Design review of a nanobody against Shewanella FliT

A helical glutamine stood out at this site on FliT, the Shewanella flagellar chaperone for FliD: in the starting model, one nanobody loop hydrogen-bonded to it while another lay against it. All structures and outcomes here were computed, and none was measured.

Target sequence: MHHSQINTQNVVSTLDSLNEQMNEIIRQVTTLSIDNENIDFLVLKLQEFVGQRQLLLEALVADEQFVDRDYLQLQFSLTQACTEKANVFLLDRQALLHAGSNSQRHINVYKSIDANR

Starting nanobody: EVQLVESGGGLVQAGGSLRLSCAASGRTLSSFAIGWFRQAPGKERTFVARIIIIVDATYYADSVKGRFTISRDNAKNTVYLQMNSLKPEDTAIYYCAAEDYDYFGEPKTYWGQGTQVTVSS

Structure prediction before any mutation:
Amino acid sequence: MHHSQINTQNVVSTLDSLNEQMNEIIRQVTTLSIDNENIDFLVLKLQEFVGQRQLLLEALVADEQFVDRDYLQLQFSLTQACTEKANVFLLDRQALLHAGSNSQRHINVYKSIDANR
Amino acid sequence: EVQLVESGGGLVQAGGSLRLSCAASGRTLSSFAIGWFRQAPGKERTFVARIIIIVDATYYADSVKGRFTISRDNAKNTVYLQMNSLKPEDTAIYYCAAEDYDYFGEPKTYWGQGTQVTVSS
Repeated sequence: MHHSQINTQNVVSTLDSLNEQMNEIIRQVTTLSIDNENIDFLVLKLQEFVGQRQLLLEALVADEQFVDRDYLQLQFSLTQACTEKANVFLLDRQALLHAGSNSQRHINVYKSIDANR
Repeated sequence: EVQLVESGGGLVQAGGSLRLSCAASGRTLSSFAIGWFRQAPGKERTFVARIIIIVDATYYADSVKGRFTISRDNAKNTVYLQMNSLKPEDTAIYYCAAEDYDYFGEPKTYWGQGTQVTVSS
């Protein structure tokens, strides 16, 4: 594995910024009607932010100089909570589109992420 | 999904330079870590360089530190590997990889098809 020193202050500040952006998207999704197509794009953004957070968390775990394990545990928990909220919206969206028929291509864009778990 | 296309490989004399390009389509690179890997004939694919784009964190294998530089151009959705002071030992197929995590936290890697680099004595 590639164990290199990283700028942990930059990584921590970026994680905090991503968390703020994820919270704002969750707020937007919860205020929209479930039939709003913008939900699809907002869920995709949440998924991107989750991926970015996981990359940064792995980098902190690999950095032997970063010792704040409580911070890491908190950050993993925040990512999991966001993933669970996004999954609920995806399932609700899929159920709505299935009931409406002919919306299968919107579901395929998301590749039924939760259905394979 | 993301598709990656490498270019810039070729034949070069020892001590020379090449710049490899990894162009992405389908998604922007800002959501990934992008890596370069290489595979010499009969050997396993090995790590060369990596960049976590959102924080500009760069990593290099010990064998290439000081000679290779990874960089990006977000406007062109492209990552570069500048290879200087090339040695015959650098001869390999060079692969670009985009590293991501899926929605469930499982790692995913997207690979390009590779570009050949040959360094002659």

Numbering runs sequentially along each chain, without an antibody scheme. That glutamine, target Gln52, was met by binder Ser30 in CDR1 and Ile54 in CDR2, while CDR3 reached target Gln47, Gln54 and Glu58. Each candidate was built on and compared with the baseline, the best design up to that point.

1. Asp100Thr in CDR3 was superior by the score and became the baseline. Both side chains only grazed target Gly51, so the contacts did not explain the gain. Shedding a negative charge near a helix bearing glutamates may have helped.

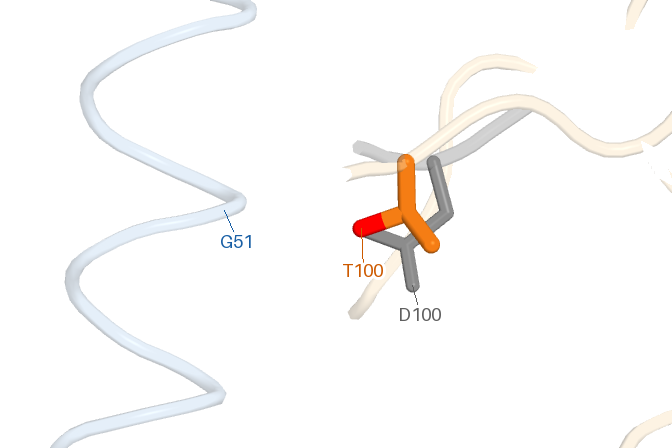
Asp100Thr beside target Gly51, with the old side chain gray, the new one orange and target residues blue. Only one of the repeated predictions is pictured each time, with dashes for its possible hydrogen bonds; a bond that most other predictions lack is treated as absent in the text.

2. Phe32Tyr in CDR1 with Tyr103Leu in CDR3 gave higher predicted affinity, and both were carried forward. Position 32 still only brushed target Leu55. Tyr103 had rested on target Gln47 and Leu90, whereas leucine met Leu46, Gln47 and Val50, a largely nonpolar patch suited to an aliphatic side chain. Binder Ser31 also settled against target Glu48 and Gln52. Neither change could be credited alone.

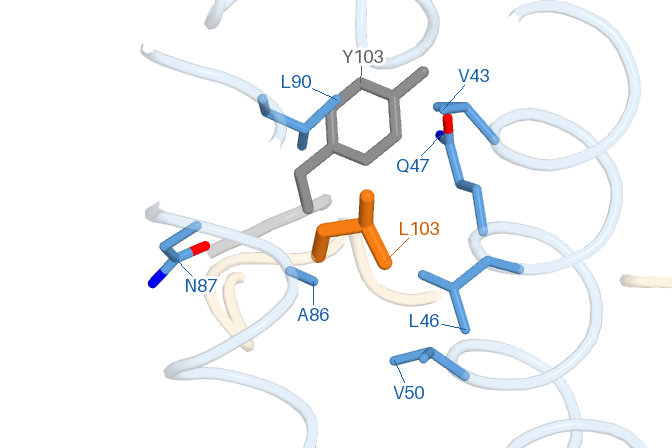
Tyr103Leu with target Leu46, Gln47, Val50 and Leu90.

3. Asp102Asn in CDR3 scored level with the baseline and was not kept. Aspartate had skimmed target Val50, and asparagine skimmed Val50 and Arg117. The charge at this marginal position apparently mattered little.

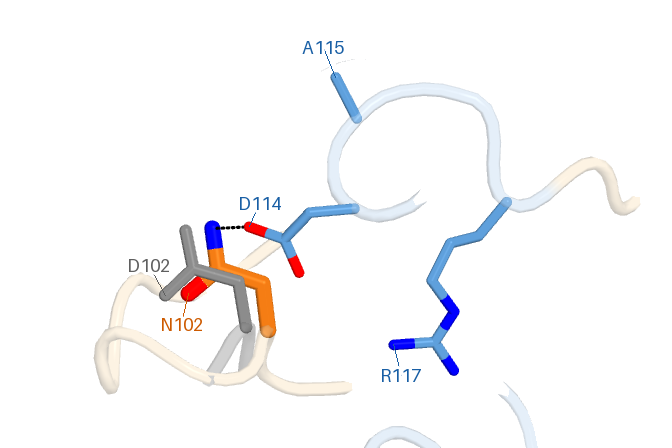
Asp102Asn near target Asp114, Ala115 and Arg117.

4. Val55Tyr with Thr58Asp, both in CDR2, scored far below the baseline. Valine had nestled against target Val11, Thr14 and Leu56. Tyrosine gave up Thr14, reached Asn7 and Asn10, and hydrogen-bonded to the Asn7 backbone. Position 58 lost its backbone-to-backbone hydrogen bond with target Gln5, leaving aspartate in faint contact with His2, His3 and Ser4. Either the bulky ring or the lost backbone pairing could have been responsible.

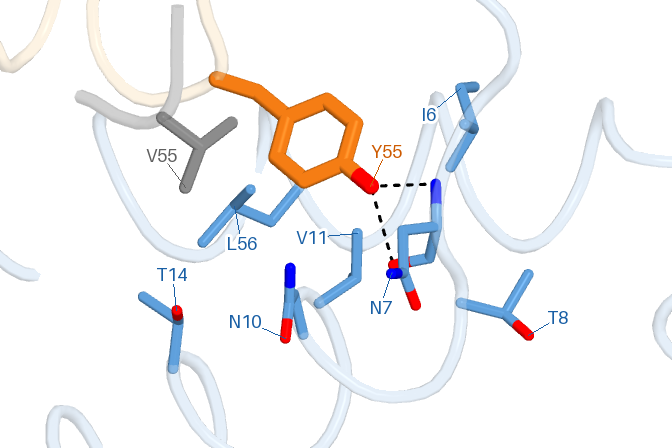
Val55Tyr with target Asn7, Asn10, Val11, Thr14 and Leu56.

5. Lys108Gly in CDR3 was inferior by the score. Neither residue touched the target consistently, yet binder Tyr59 came away from target Ser4, and binder Lys65 from target His3. The effect seemed indirect, perhaps because glycine loosened the loop.

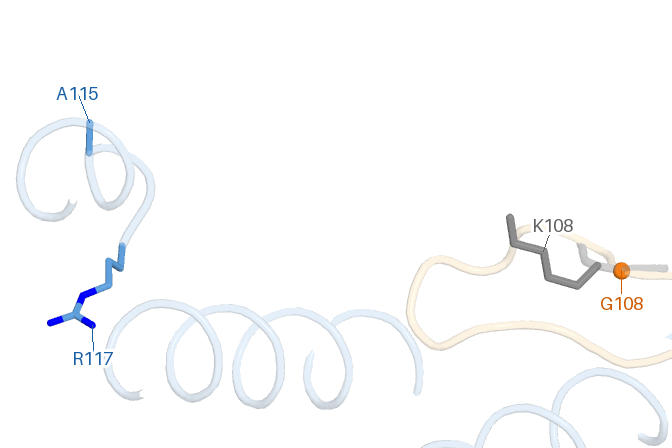
Lys108Gly with target Ala115 and Arg117.

6. With Val55Asn in CDR2, predicted affinity was far lower. The model could no longer place the nanobody reliably. Valine had sat among target Val11, Thr14 and Leu56, where a polar amide would probably give up water without finding good partners. This lone change suggested a need for a nonpolar side chain.

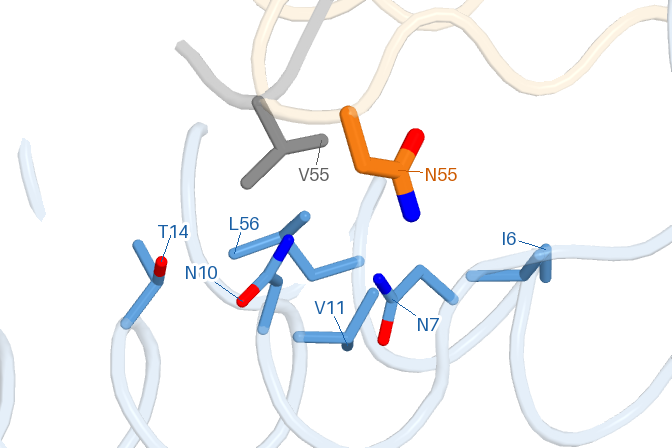
Val55Asn with target Val11, Thr14 and Leu56.

7. Tyr101Lys with Lys108Asp, both in CDR3, was far inferior by the score. Tyrosine had lain across target Gln54, Leu55 and Glu58, hydrogen-bonding to the last. Lysine kept the first two contacts and formed a salt bridge with Glu58, while position 108 remained without a stable partner. However, binder Glu99 now sat near the like-charged Glu58, and binder Leu103 left target Leu46 and Gln47, gaining Thr83. The salt bridge evidently did not offset the pair's costs.

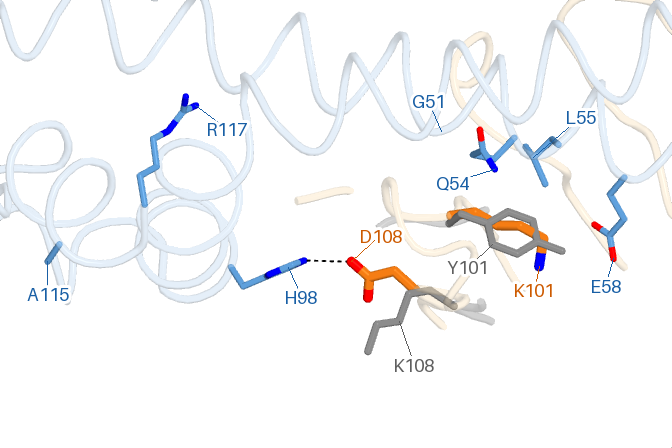
Tyr101Lys and Lys108Asp with target Gln54, Leu55, Glu58 and Arg117.

8. Ile54Met with Tyr59His, both in CDR2, scored below the baseline. Methionine kept target Thr14 and Gln52 but traded Leu56 for Leu18, and histidine moved from target Ser4 to His2 and His3. The hydrogen bond to target Gln52 passed from the backbone of binder Ser30 to binder Ser31, which lost target Glu48. Flexible methionine may have seated the loop less firmly than isoleucine, though its effect was not isolated.

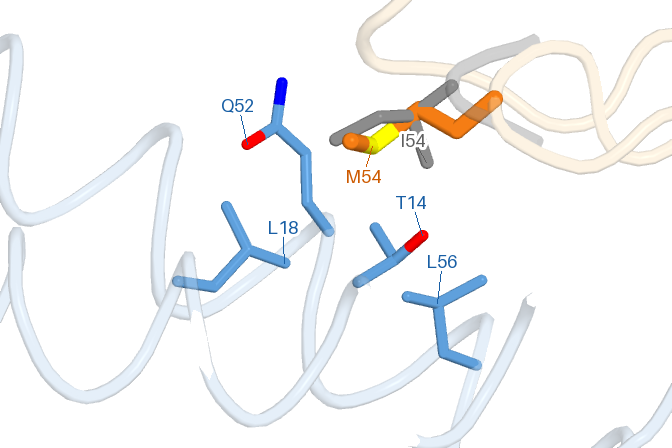
Ile54Met with target Thr14, Leu18, Gln52 and Leu56.

9. Ser30Arg in CDR1 left predicted affinity essentially unchanged, and the baseline stood. Serine's backbone hydrogen bond to target Gln52 gave way to a glancing contact from arginine, suggesting that this particular bond was dispensable.

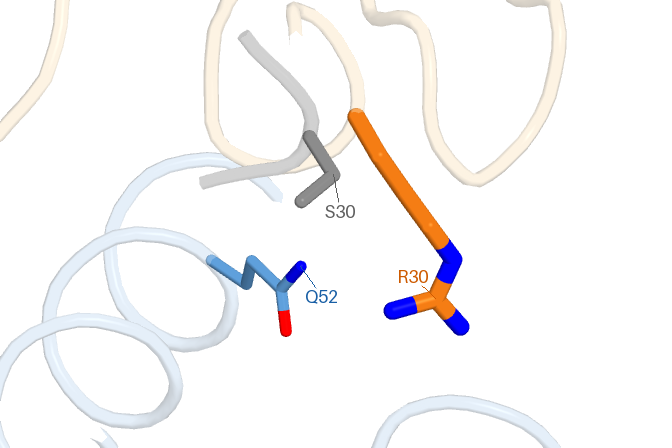
Ser30Arg beside target Gln52.

10. Tyr110Phe in CDR3 scored about the same as the baseline and was set aside. Neither ring had a lasting target contact, so the hydroxyl probably had no role in the interface.

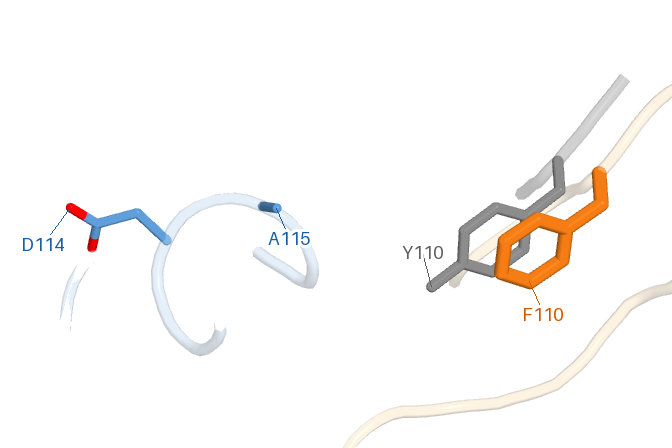
Tyr110Phe with target Asp114 and Ala115.

11. Tyr101Ile with Asp102Trp, both in CDR3, scored far below the baseline. No dependable binding arrangement emerged. Isoleucine could not supply tyrosine's ring or its hydrogen bond to target Glu58, and tryptophan added great bulk where aspartate had just reached target Val50. Either might have dislodged the loop.

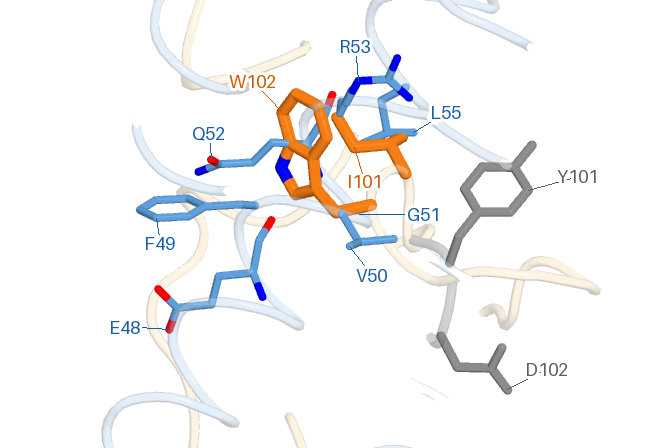
Tyr101Ile and Asp102Trp, laid onto the baseline pose, near target Val50, Gly51, Gln52 and Leu55.

12. Gly105Leu in CDR3 gave higher predicted affinity and became the baseline. Glycine had made no regular contact, whereas leucine leaned on target Gln54, whose side-chain carbons can support nonpolar packing. The backbone of binder Leu103 also gained a hydrogen bond to target Asn87. These additions apparently outweighed the contacts lost between binder Tyr101 and target Leu55, and between binder Lys65 and target His3.

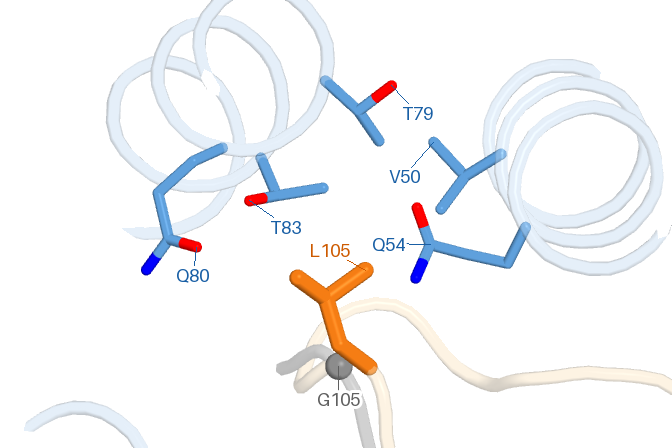
Gly105Leu with target Val50, Gln54, Thr79, Gln80 and Thr83.

13. Arg50Tyr in CDR2 proved far inferior by the score. Arginine had only lightly touched target Leu55 and Glu58, and tyrosine made no sustained contact. Binder Tyr101 even regained target Leu55, and binder Leu103 added target Ala86, so the contacts did not account for so large a drop. Arginine may have offered useful positive charge near Glu58 or supported the nanobody's own loops.

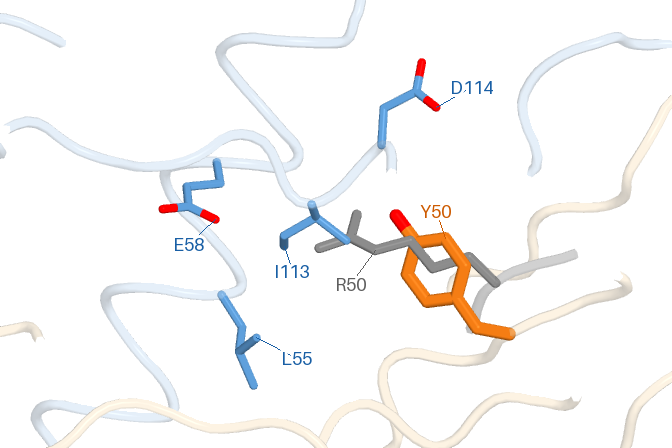
Arg50Tyr with target Leu55 and Glu58.

14. For Ser31Gly in CDR1 with Leu105Val in CDR3, predicted affinity was lower. Serine had pressed against target Glu48 and Gln52, which glycine merely grazed. Valine still met target Gln54, but binder Leu103 lost target Val50 and its bond to Asn87, and binder Arg27 lost target Leu44. Trimming both side chains seemed to slacken the fit, with the share of each unknown.

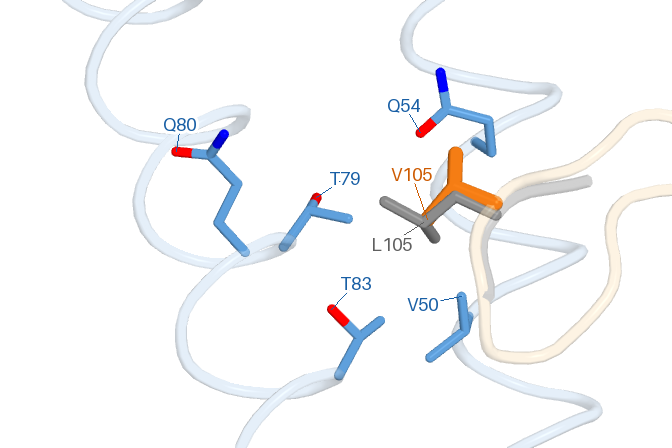
Leu105Val with target Val50, Gln54 and Thr83.

15. Arg27Met in CDR1 scored below the baseline. Arginine had lain against target Leu44, but methionine found no stable partner. Binder Ser31 also lost target Glu48 and Gln52, and binder Ile54 lost target Leu18, although binder Tyr101 recovered target Leu55. Arginine's reach, or its charge near Glu48, may have helped hold CDR1 in place.

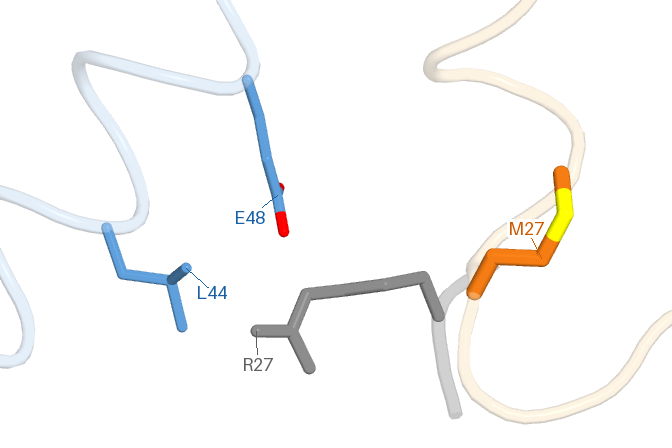
Arg27Met with target Leu44 and Glu48.

16. Ile52Tyr with Val55Tyr, both in CDR2, gave far lower predicted affinity. The model found no trustworthy placement. Isoleucine had been at the fringe of target Leu55, Leu56 and Ala59, and valine against Val11, Thr14 and Leu56. Two large rings probably crowded this surface, though tyrosine at 55 was never tried alone.

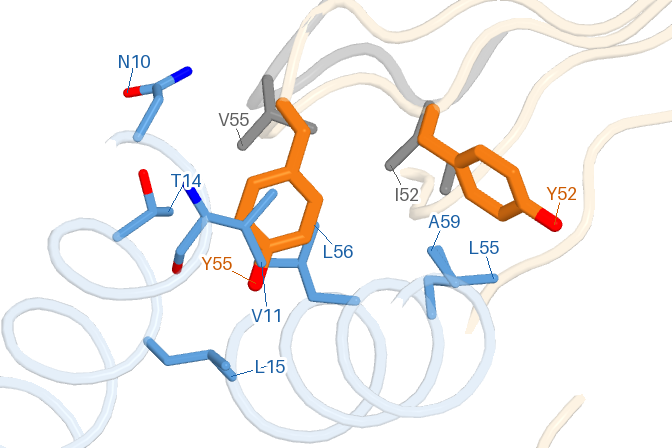
Ile52Tyr and Val55Tyr, laid onto the baseline pose, with target Val11, Thr14, Leu55, Leu56 and Ala59.

The best design overall was candidate 12, carrying Phe32Tyr, Asp100Thr, Tyr103Leu and Gly105Leu. It scored far above the starting nanobody, and its interface was predicted with confidence.

Final nanobody: EVQLVESGGGLVQAGGSLRLSCAASGRTLSSYAIGWFRQAPGKERTFVARIIIIVDATYYADSVKGRFTISRDNAKNTVYLQMNSLKPEDTAIYYCAAETYDLFLEPKTYWGQGTQVTVSS

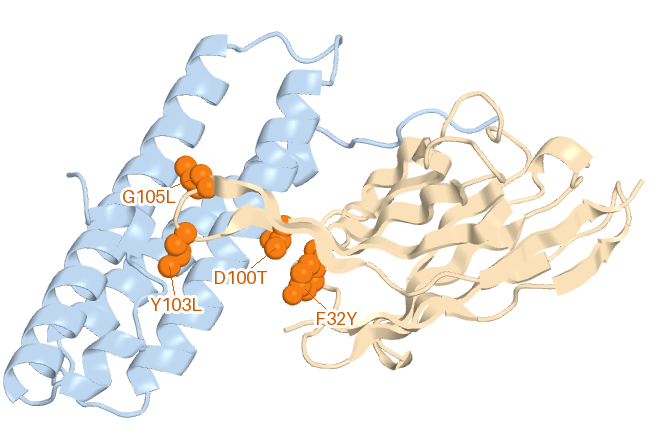
The final complex, with the target pale blue, the binder pale orange and side chains differing from the start shown as orange spheres.

The predictions favored compact nonpolar side chains on this target's helices. In CDR2, binder Ile54 and Val55 together covered target Val11, Thr14, Leu18, Gln52 and Leu56, while the backbone of binder Thr58 paired with target Gln5. In CDR3, the favored set was tyrosine at 101 against target Gln54 and Glu58, leucine at 103 on Leu46, Gln47 and Val50, leucine at 105 on Gln54, and threonine over aspartate at 100. CDR1 did best with Arg27 on target Leu44 and Ser31 on target Glu48 and Gln52, though the evidence for positions 31, 54, 101 and 103 came only from paired changes.

Binder positions 30, 102 and 110 tolerated arginine, asparagine and phenylalanine, respectively, without benefit. The predictions argued against a polar amide at binder position 55 and, less directly, against large rings at 52, 55 or 102. They also favored keeping binder Arg50 and Lys108, whose replacement was costly despite little or no contact with the target.